Client: My target is an Lrp/AsnC family transcriptional regulator: MEVQTEMTGTLGKYYGNKIVTALIGIETDVNLVETIGRELAKENNVEDVLIVTGQFDIVLKVRFPDYEEFQRFIVNRLSRMSGIKGSKTMMVLSIKKEMGKNLGA

The starting nanobody is: QVQLQESGGGLVQAGGSLRLSCAASGTDFSINTAGWYRQAPGKEREFVATINKDDDTHYADSVKGRFTISRDNAKNTVYLQMNSLKPEDTAVYYCAVMEIGIDMRRYWGQGTQVTVSS

The predicted pose of the binder on its target:
Amino acid sequence: MEVQTEMTGTLGKYYGNKIVTALIGIETDVNLVETIGRELAKENNVEDVLIVTGQFDIVLKVRFPDYEEFQRFIVNRLSRMSGIKGSKTMMVLSIKKEMGKNLGA
Amino acid sequence: QVQLQESGGGLVQAGGSLRLSCAASGTDFSINTAGWYRQAPGKEREFVATINKDDDTHYADSVKGRFTISRDNAKNTVYLQMNSLKPEDTAVYYCAVMEIGIDMRRYWGQGTQVTVSS
Repeated sequence: MEVQTEMTGTLGKYYGNKIVTALIGIETDVNLVETIGRELAKENNVEDVLIVTGQFDIVLKVRFPDYEEFQRFIVNRLSRMSGIKGSKTMMVLSIKKEMGKNLGA
Repeated sequence: QVQLQESGGGLVQAGGSLRLSCAASGTDFSINTAGWYRQAPGKEREFVATINKDDDTHYADSVKGRFTISRDNAKNTVYLQMNSLKPEDTAVYYCAVMEIGIDMRRYWGQGTQVTVSS
């Protein structure tokens, strides 16, 4: 699985130069949720791994130095874990509070 | 709807070769990532090889140098050439297509059995 260096158009260029913070909803095979959660918790750029109810089985919070590294995580890590059926990304535009700390701005 | 159909599996002696094929409909290998995965009895399905839209390839360490993934866009078909086969390569081999952007969705074929006898 290869990482595209830039996505086409303006979005790839914008995110390629800035820190990427995202939430990723992951759908897994039912019997593999715990195993996948533990494996993802080993990743340096994964800040939170939460096993959840609802539409997804796992929600990640990730932080990467740029869009290229974020894309490599999707392509090289998530896609190679056969127990992952799919993922949906919510790009974080700003953080108002984190770990109980009001960040305001 | 996405459908993937594997073929080319079978029984082969150790040291032999097989070529697997995967034909797709409802998706286009020329713009997506395709891959092969395998599952031995009692084990989890594991990654074998991928090829992206730019023909960049990646392999599991256990198959590097012996297996080659390739693509024929005109036939919308992906191949896995398996050489120097070992009994530990025995598994059901699954084709997959990954529609990857900021999101990812994987679709699986039905699988083809490869059995390598000693």

How does it sit?

Consultant: Its CDR3 runs along target residues K85 to T89 and leans on the helix carrying target I74 and V75. Framework and CDR2 residues cover target S79, R80 and S82. Numbering is sequential along each chain, not by an antibody scheme. All structures and outcomes here are computed, with no experiments behind them.

Client: In CDR2, H58 rests against target R80 and hydrogen-bonds to it. What does H58->Y do?

Consultant: It is predicted to be harmless, and the start remains the running best. Tyrosine makes the same contacts, so either polar ring seems to serve.

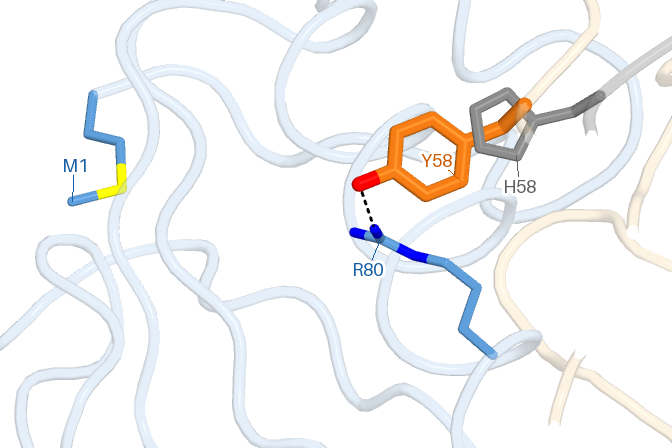
H58->Y, with the old side chain gray, the new orange, and target M1 and R80 blue. These views use one predicted model apiece and draw its polar contacts as dashes; some don't hold up in repeat predictions, and the text doesn't count them.

Client: And I102->T in CDR3? The isoleucine touches target Y67, F70 and T89.

Consultant: It scores about level and is not kept. Threonine loses F70 but retains the rest, including a backbone hydrogen bond to T89, suggesting F70 contact is dispensable.

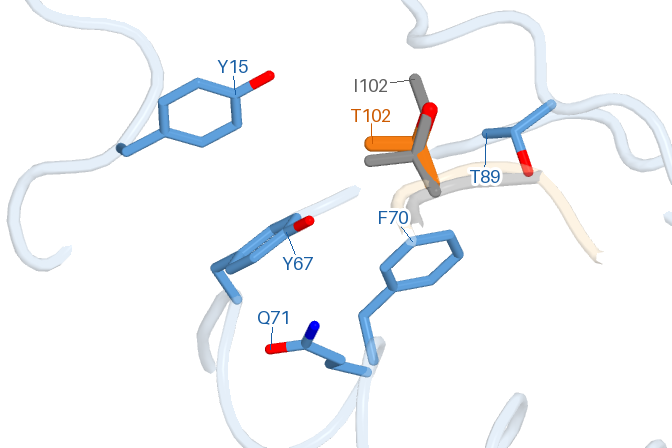
I102->T beside target Y67, F70 and T89.

Client: What about K53->S, at a CDR2 lysine with no lasting target contact?

Consultant: It scores below the start. The model cannot place this design reliably, and the contacts don't explain why.

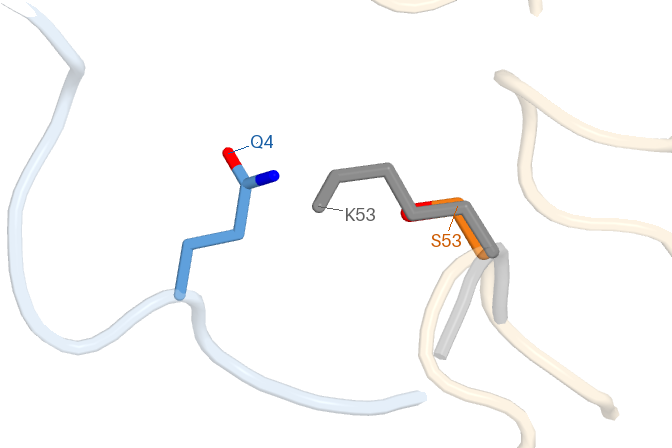
K53->S overlaid on the earlier pose, with target Q4.

Client: D56, also in CDR2, lacks a stable target partner too. How does D56->S fare?

Consultant: The swap is predicted to be helpful, giving a new running best. Serine finds no stable partner either, so the contacts offer no explanation and the benefit may be indirect.

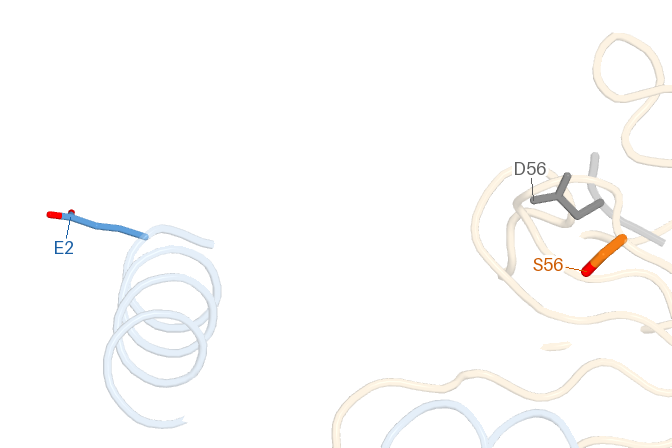
D56->S with target E2.

Client: Take I102->V + D103->G + M104->L. The old residues all hydrogen-bond to the target strand, with I102 also touching target L11 and Y67, and M104 target L78 and I84.

Consultant: That design is far less likely to bind, by the model, and has no dependable pose. Glycine may loosen the loop, but no single swap can be blamed.

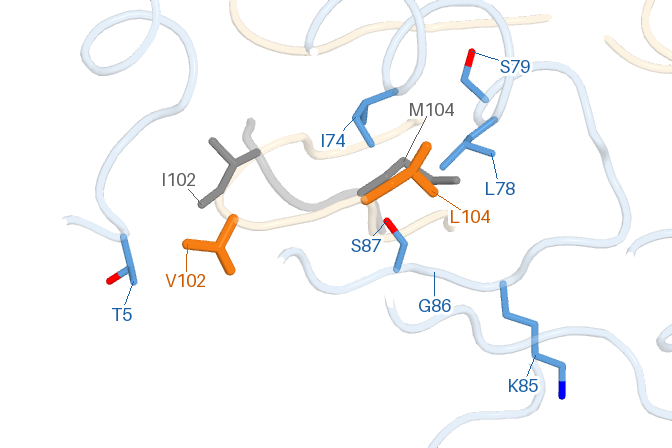
M104->L and I102->V, with target I74, L78 and S87.

Client: In CDR1, T33 only grazes target V75. What of T33->L?

Consultant: It scores above the running best and is kept. Leucine settles against V75, probably because its longer, nonpolar side chain fits that hydrophobic patch.

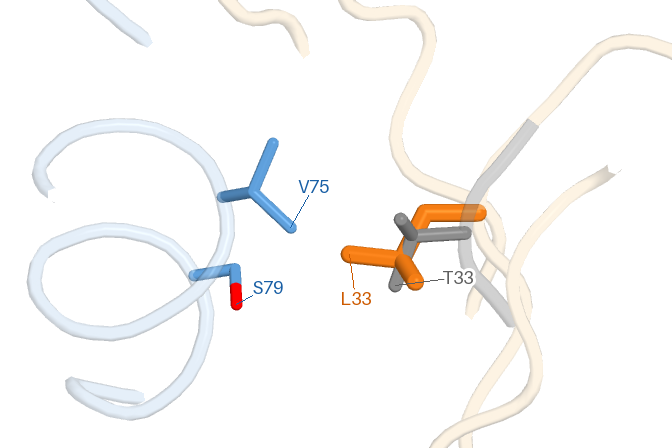
T33->L beside target V75 and S79.

Client: In CDR3, G101 hydrogen-bonds through its backbone to target Q71. What happens with G101->P?

Consultant: It is predicted to be harmful. Proline, which has no backbone NH, loses that bond and merely brushes target Q71 and I74. Its rigid ring may fit this version of the loop poorly.

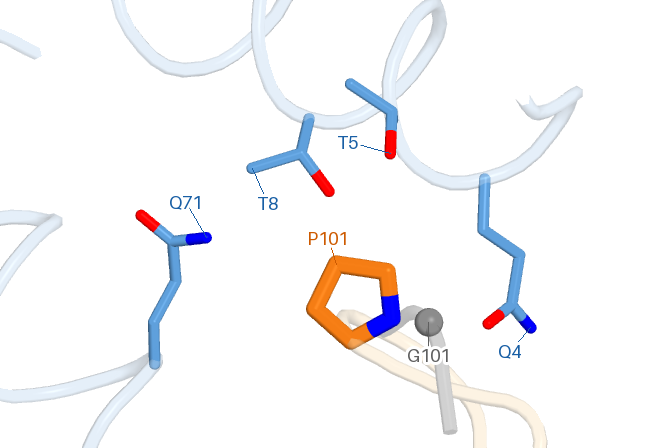
G101->P with target Q4, T8 and Q71.

Client: And G101->A, at that same contact with target Q71?

Consultant: It also scores below the running best. Alanine keeps the bond and adds contact with target T8, so loop shape may matter more than the bond itself.

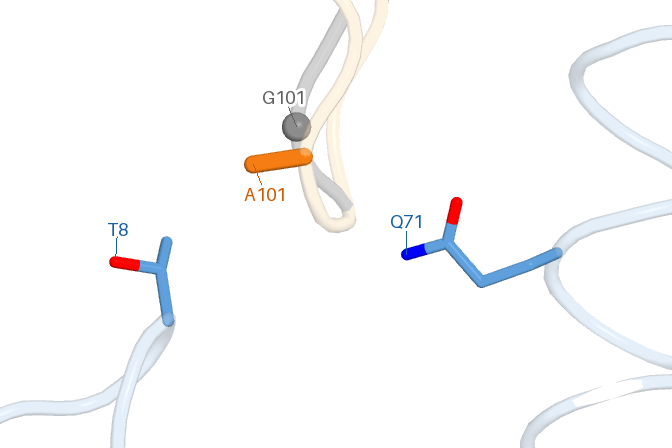
G101->A with target T8 and Q71.

Client: D103 forms a salt bridge with target K88 and bonds to the backbone of target T89. What about D103->Q?

Consultant: The design scores far below the running best. Glutamine only skims target S87 and K88, and neighboring loop contacts shift. A short, negative side chain probably anchors this stretch.

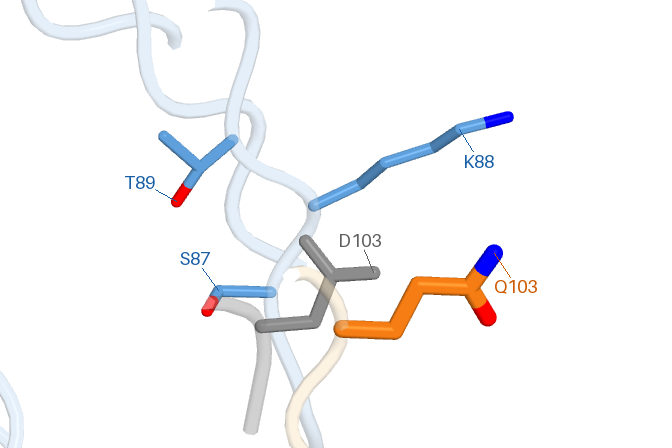
D103->Q beside target S87, K88 and T89.

Client: Consider L33->A + I102->L + R105->N. L33 touches target V75, I102 meets target Y67 and T89, and R105 pairs with target E27.

Consultant: Together they are predicted to be very harmful. L102 adds target M91, but A33 leaves V75, and N105 trades the salt bridge for a hydrogen bond to target K88. Either loss could contribute.

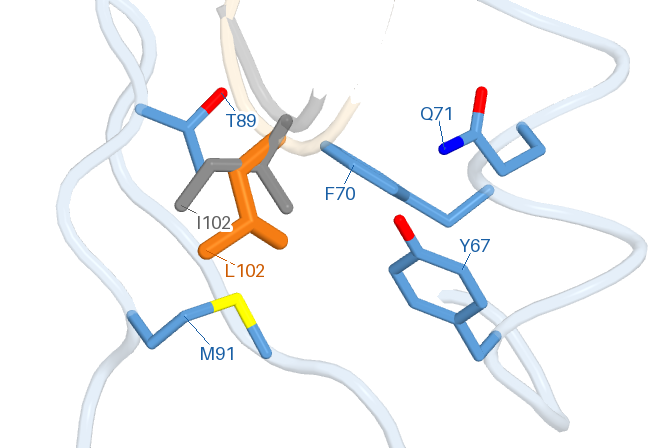
I102->L with target Y67, T89 and M91.

Client: What does R105->P do, at the arginine paired with target E27?

Consultant: Binding becomes far less likely, by the model, and no reliable placement emerges. Proline cannot form the salt bridge and may distort the backbone lying along the target strand.

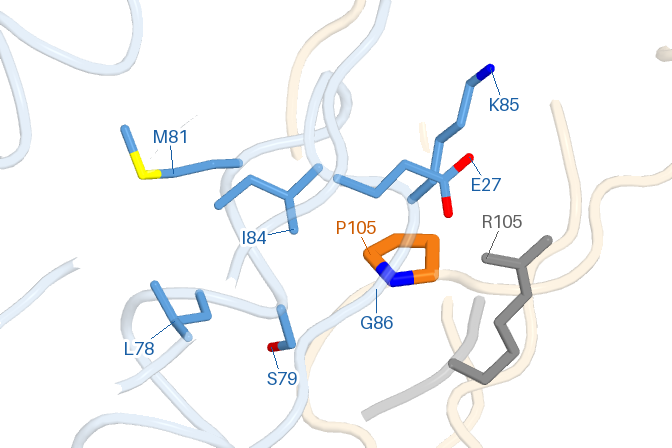
R105->P overlaid on the earlier pose, with target E27, K85 and G86.

Client: M104 nestles among target L78, S79 and I84. How about M104->L?

Consultant: It scores below the running best. Leucine keeps the backbone bonds to target S87 but exchanges I84 for target I74 and G86. Flexible, unbranched methionine may fit this hollow better.

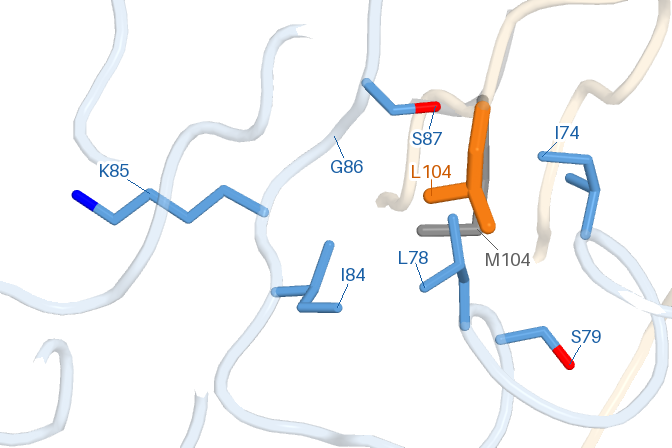
M104->L among target I74, L78, I84 and S87.

Client: And H58->D, where histidine hydrogen-bonds to target R80?

Consultant: This is predicted to be helpful and joins the running best. Aspartate forms a salt bridge with R80, and the backbone of binder Y59 gains a bond to it too. Negative charge likely supplies what neither histidine nor tyrosine offers.

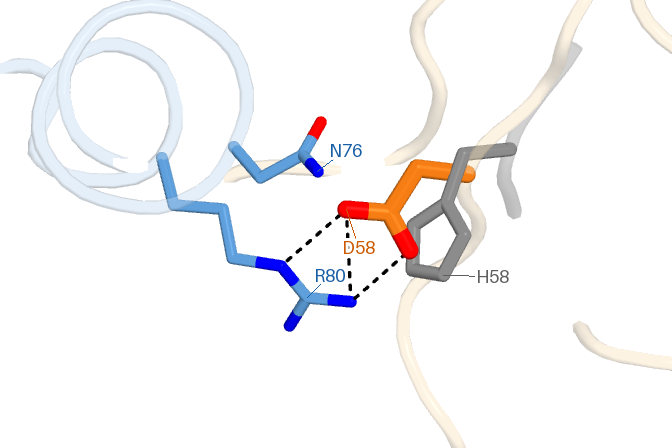
H58->D beside target N76 and R80.

Client: What of D103->K? The aspartate lies against target K88 and bonds to target T89.

Consultant: That swap is predicted to be harmful. Lysine still touches K88 but loses the T89 bond, and the like charges probably repel.

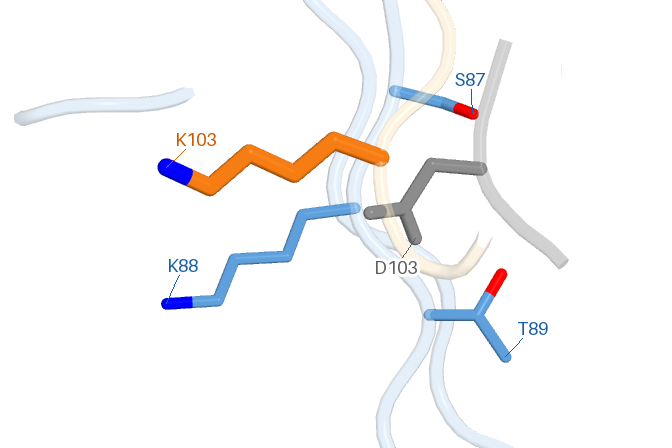
D103->K beside target S87, K88 and T89.

Client: L33 lies against target V75. What about L33->Y?

Consultant: It scores far below the running best. Tyrosine still touches V75, but binder Y59 loses its bond to target R80, and binder R105 its salt bridge to target E27. The bulky ring may shift the nanobody.

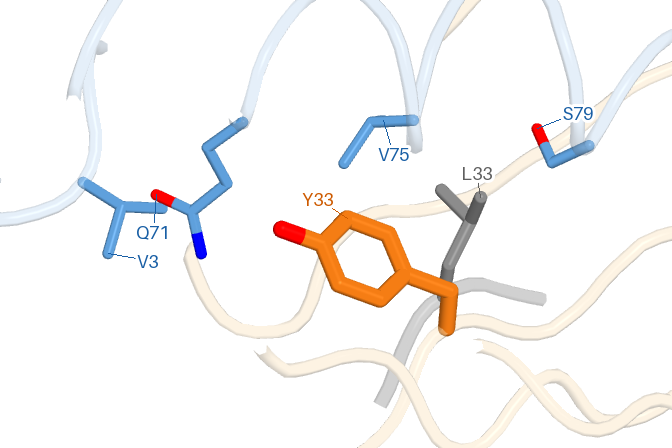
L33->Y with target Q71, V75 and S79.

Client: Take Y59->F + I100->V + G101->P. Y59's backbone bonds to target R80, I100 touches target I74 and V75, and G101 now only grazes target Q71.

Consultant: This design is more likely to bind, by the model, and becomes the running best. F59 and V100 preserve those contacts, P101 meets target Q4 and Q71, and binder I31 and E99 reach target M1. Proline's effect may depend on its surroundings, but no swap can be credited separately.

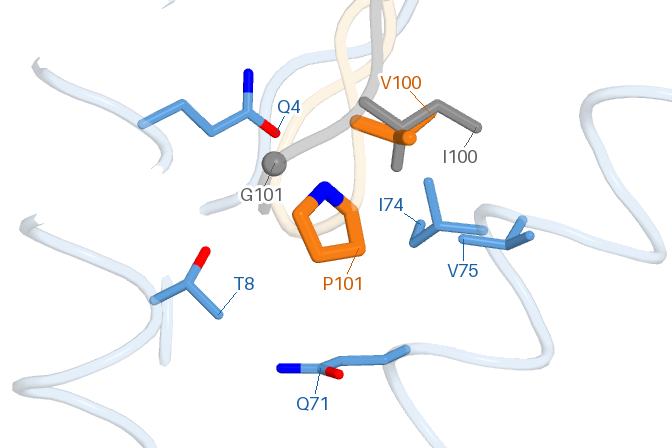
I100->V and G101->P, with target Q4, Q71, I74 and V75.

Client: In CDR3, R106 hydrogen-bonds to the backbone of target S79, M81 and I84. How does R106->I fare?

Consultant: It is predicted to be very harmful, leaving no trustworthy pose. Isoleucine's side chain cannot donate those bonds, which likely removes an anchor.

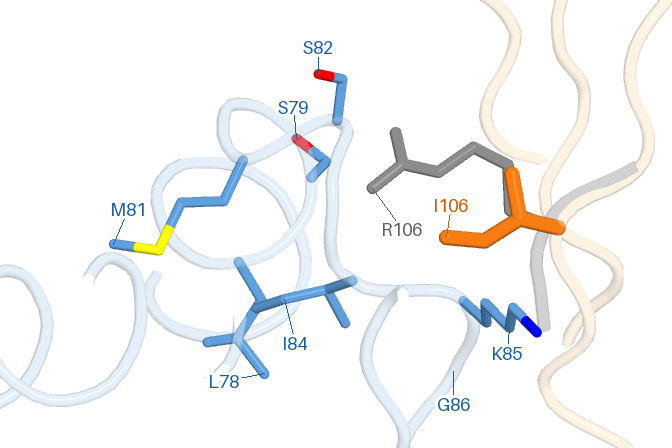
R106->I overlaid on the earlier pose, with target S79, M81 and I84.

Client: And E99->D in the same loop, where glutamate rests on target M1?

Consultant: The design scores far below the running best. Binder D99 and I31 both lose M1, and binder V100 loses target I74. With charge unchanged, reach seems to matter.

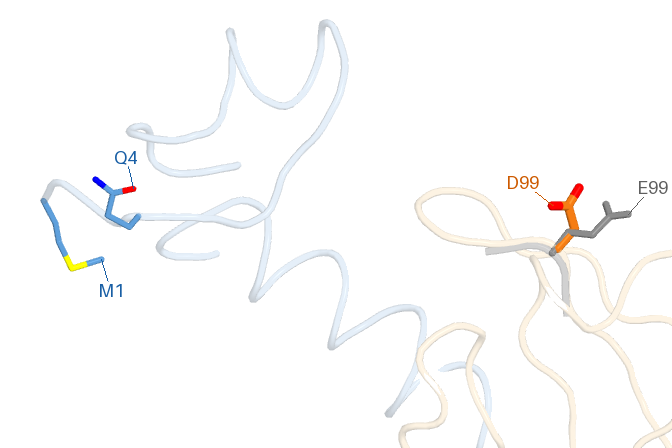
E99->D with target M1 and Q4.

Client: What about D103->S? Here aspartate pairs with target K88 and bonds to target Q4 and T89.

Consultant: It is less likely to bind, by the model. Serine retains only the T89 bond, again suggesting that the negative charge matters.

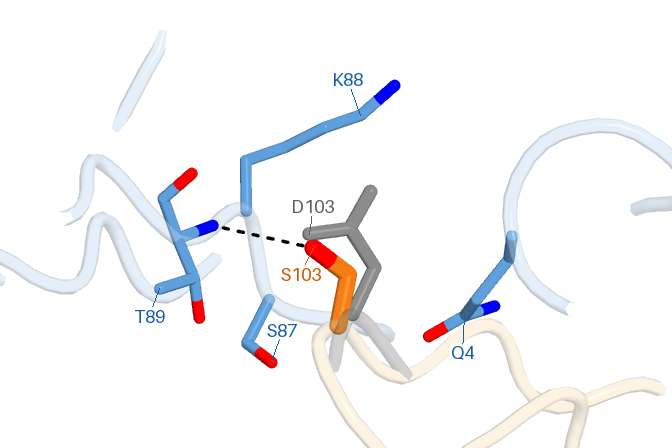
D103->S with target Q4, K88 and T89.

Client: Which design is best overall?

Consultant: The one carrying T33->L + D56->S + H58->D + Y59->F + I100->V + G101->P, which scores far above the start and has a confidently predicted interface: QVQLQESGGGLVQAGGSLRLSCAASGTDFSINLAGWYRQAPGKEREFVATINKDDSTDFADSVKGRFTISRDNAKNTVYLQMNSLKPEDTAVYYCAVMEVPIDMRRYWGQGTQVTVSS

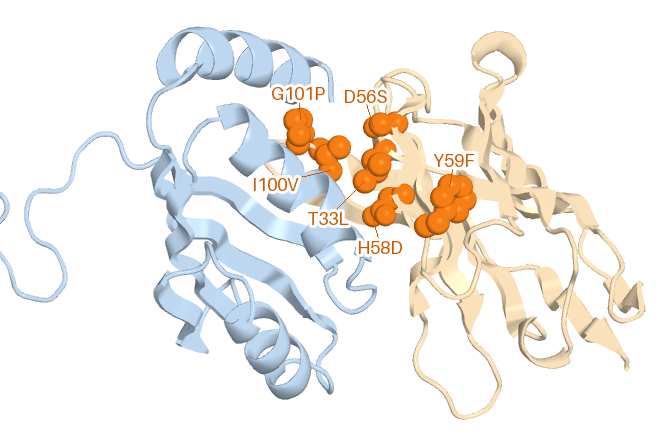
The final complex, with the target pale blue, the binder pale orange and changed side chains as orange spheres.

Client: So what does this target want?

Consultant: The predictions favor a CDR3 whose backbone pairs with the target strand, with aspartate at 103 for target K88, methionine at 104 for the hydrophobic hollow, arginine at 105 for target E27, and arginine at 106 for the target backbone. Around it, they favor a medium nonpolar side chain at 33 against target V75, an acid at 58 facing target R80, and glutamate's length at 99. Binder position 102 tolerates threonine in the starting design.

They disfavor tyrosine at 33, serine at 53, losing the acid at 103, leucine at 104, proline at 105 and isoleucine at 106. Proline at 101 is favored only alongside other swaps, so judge that position together with its neighbors.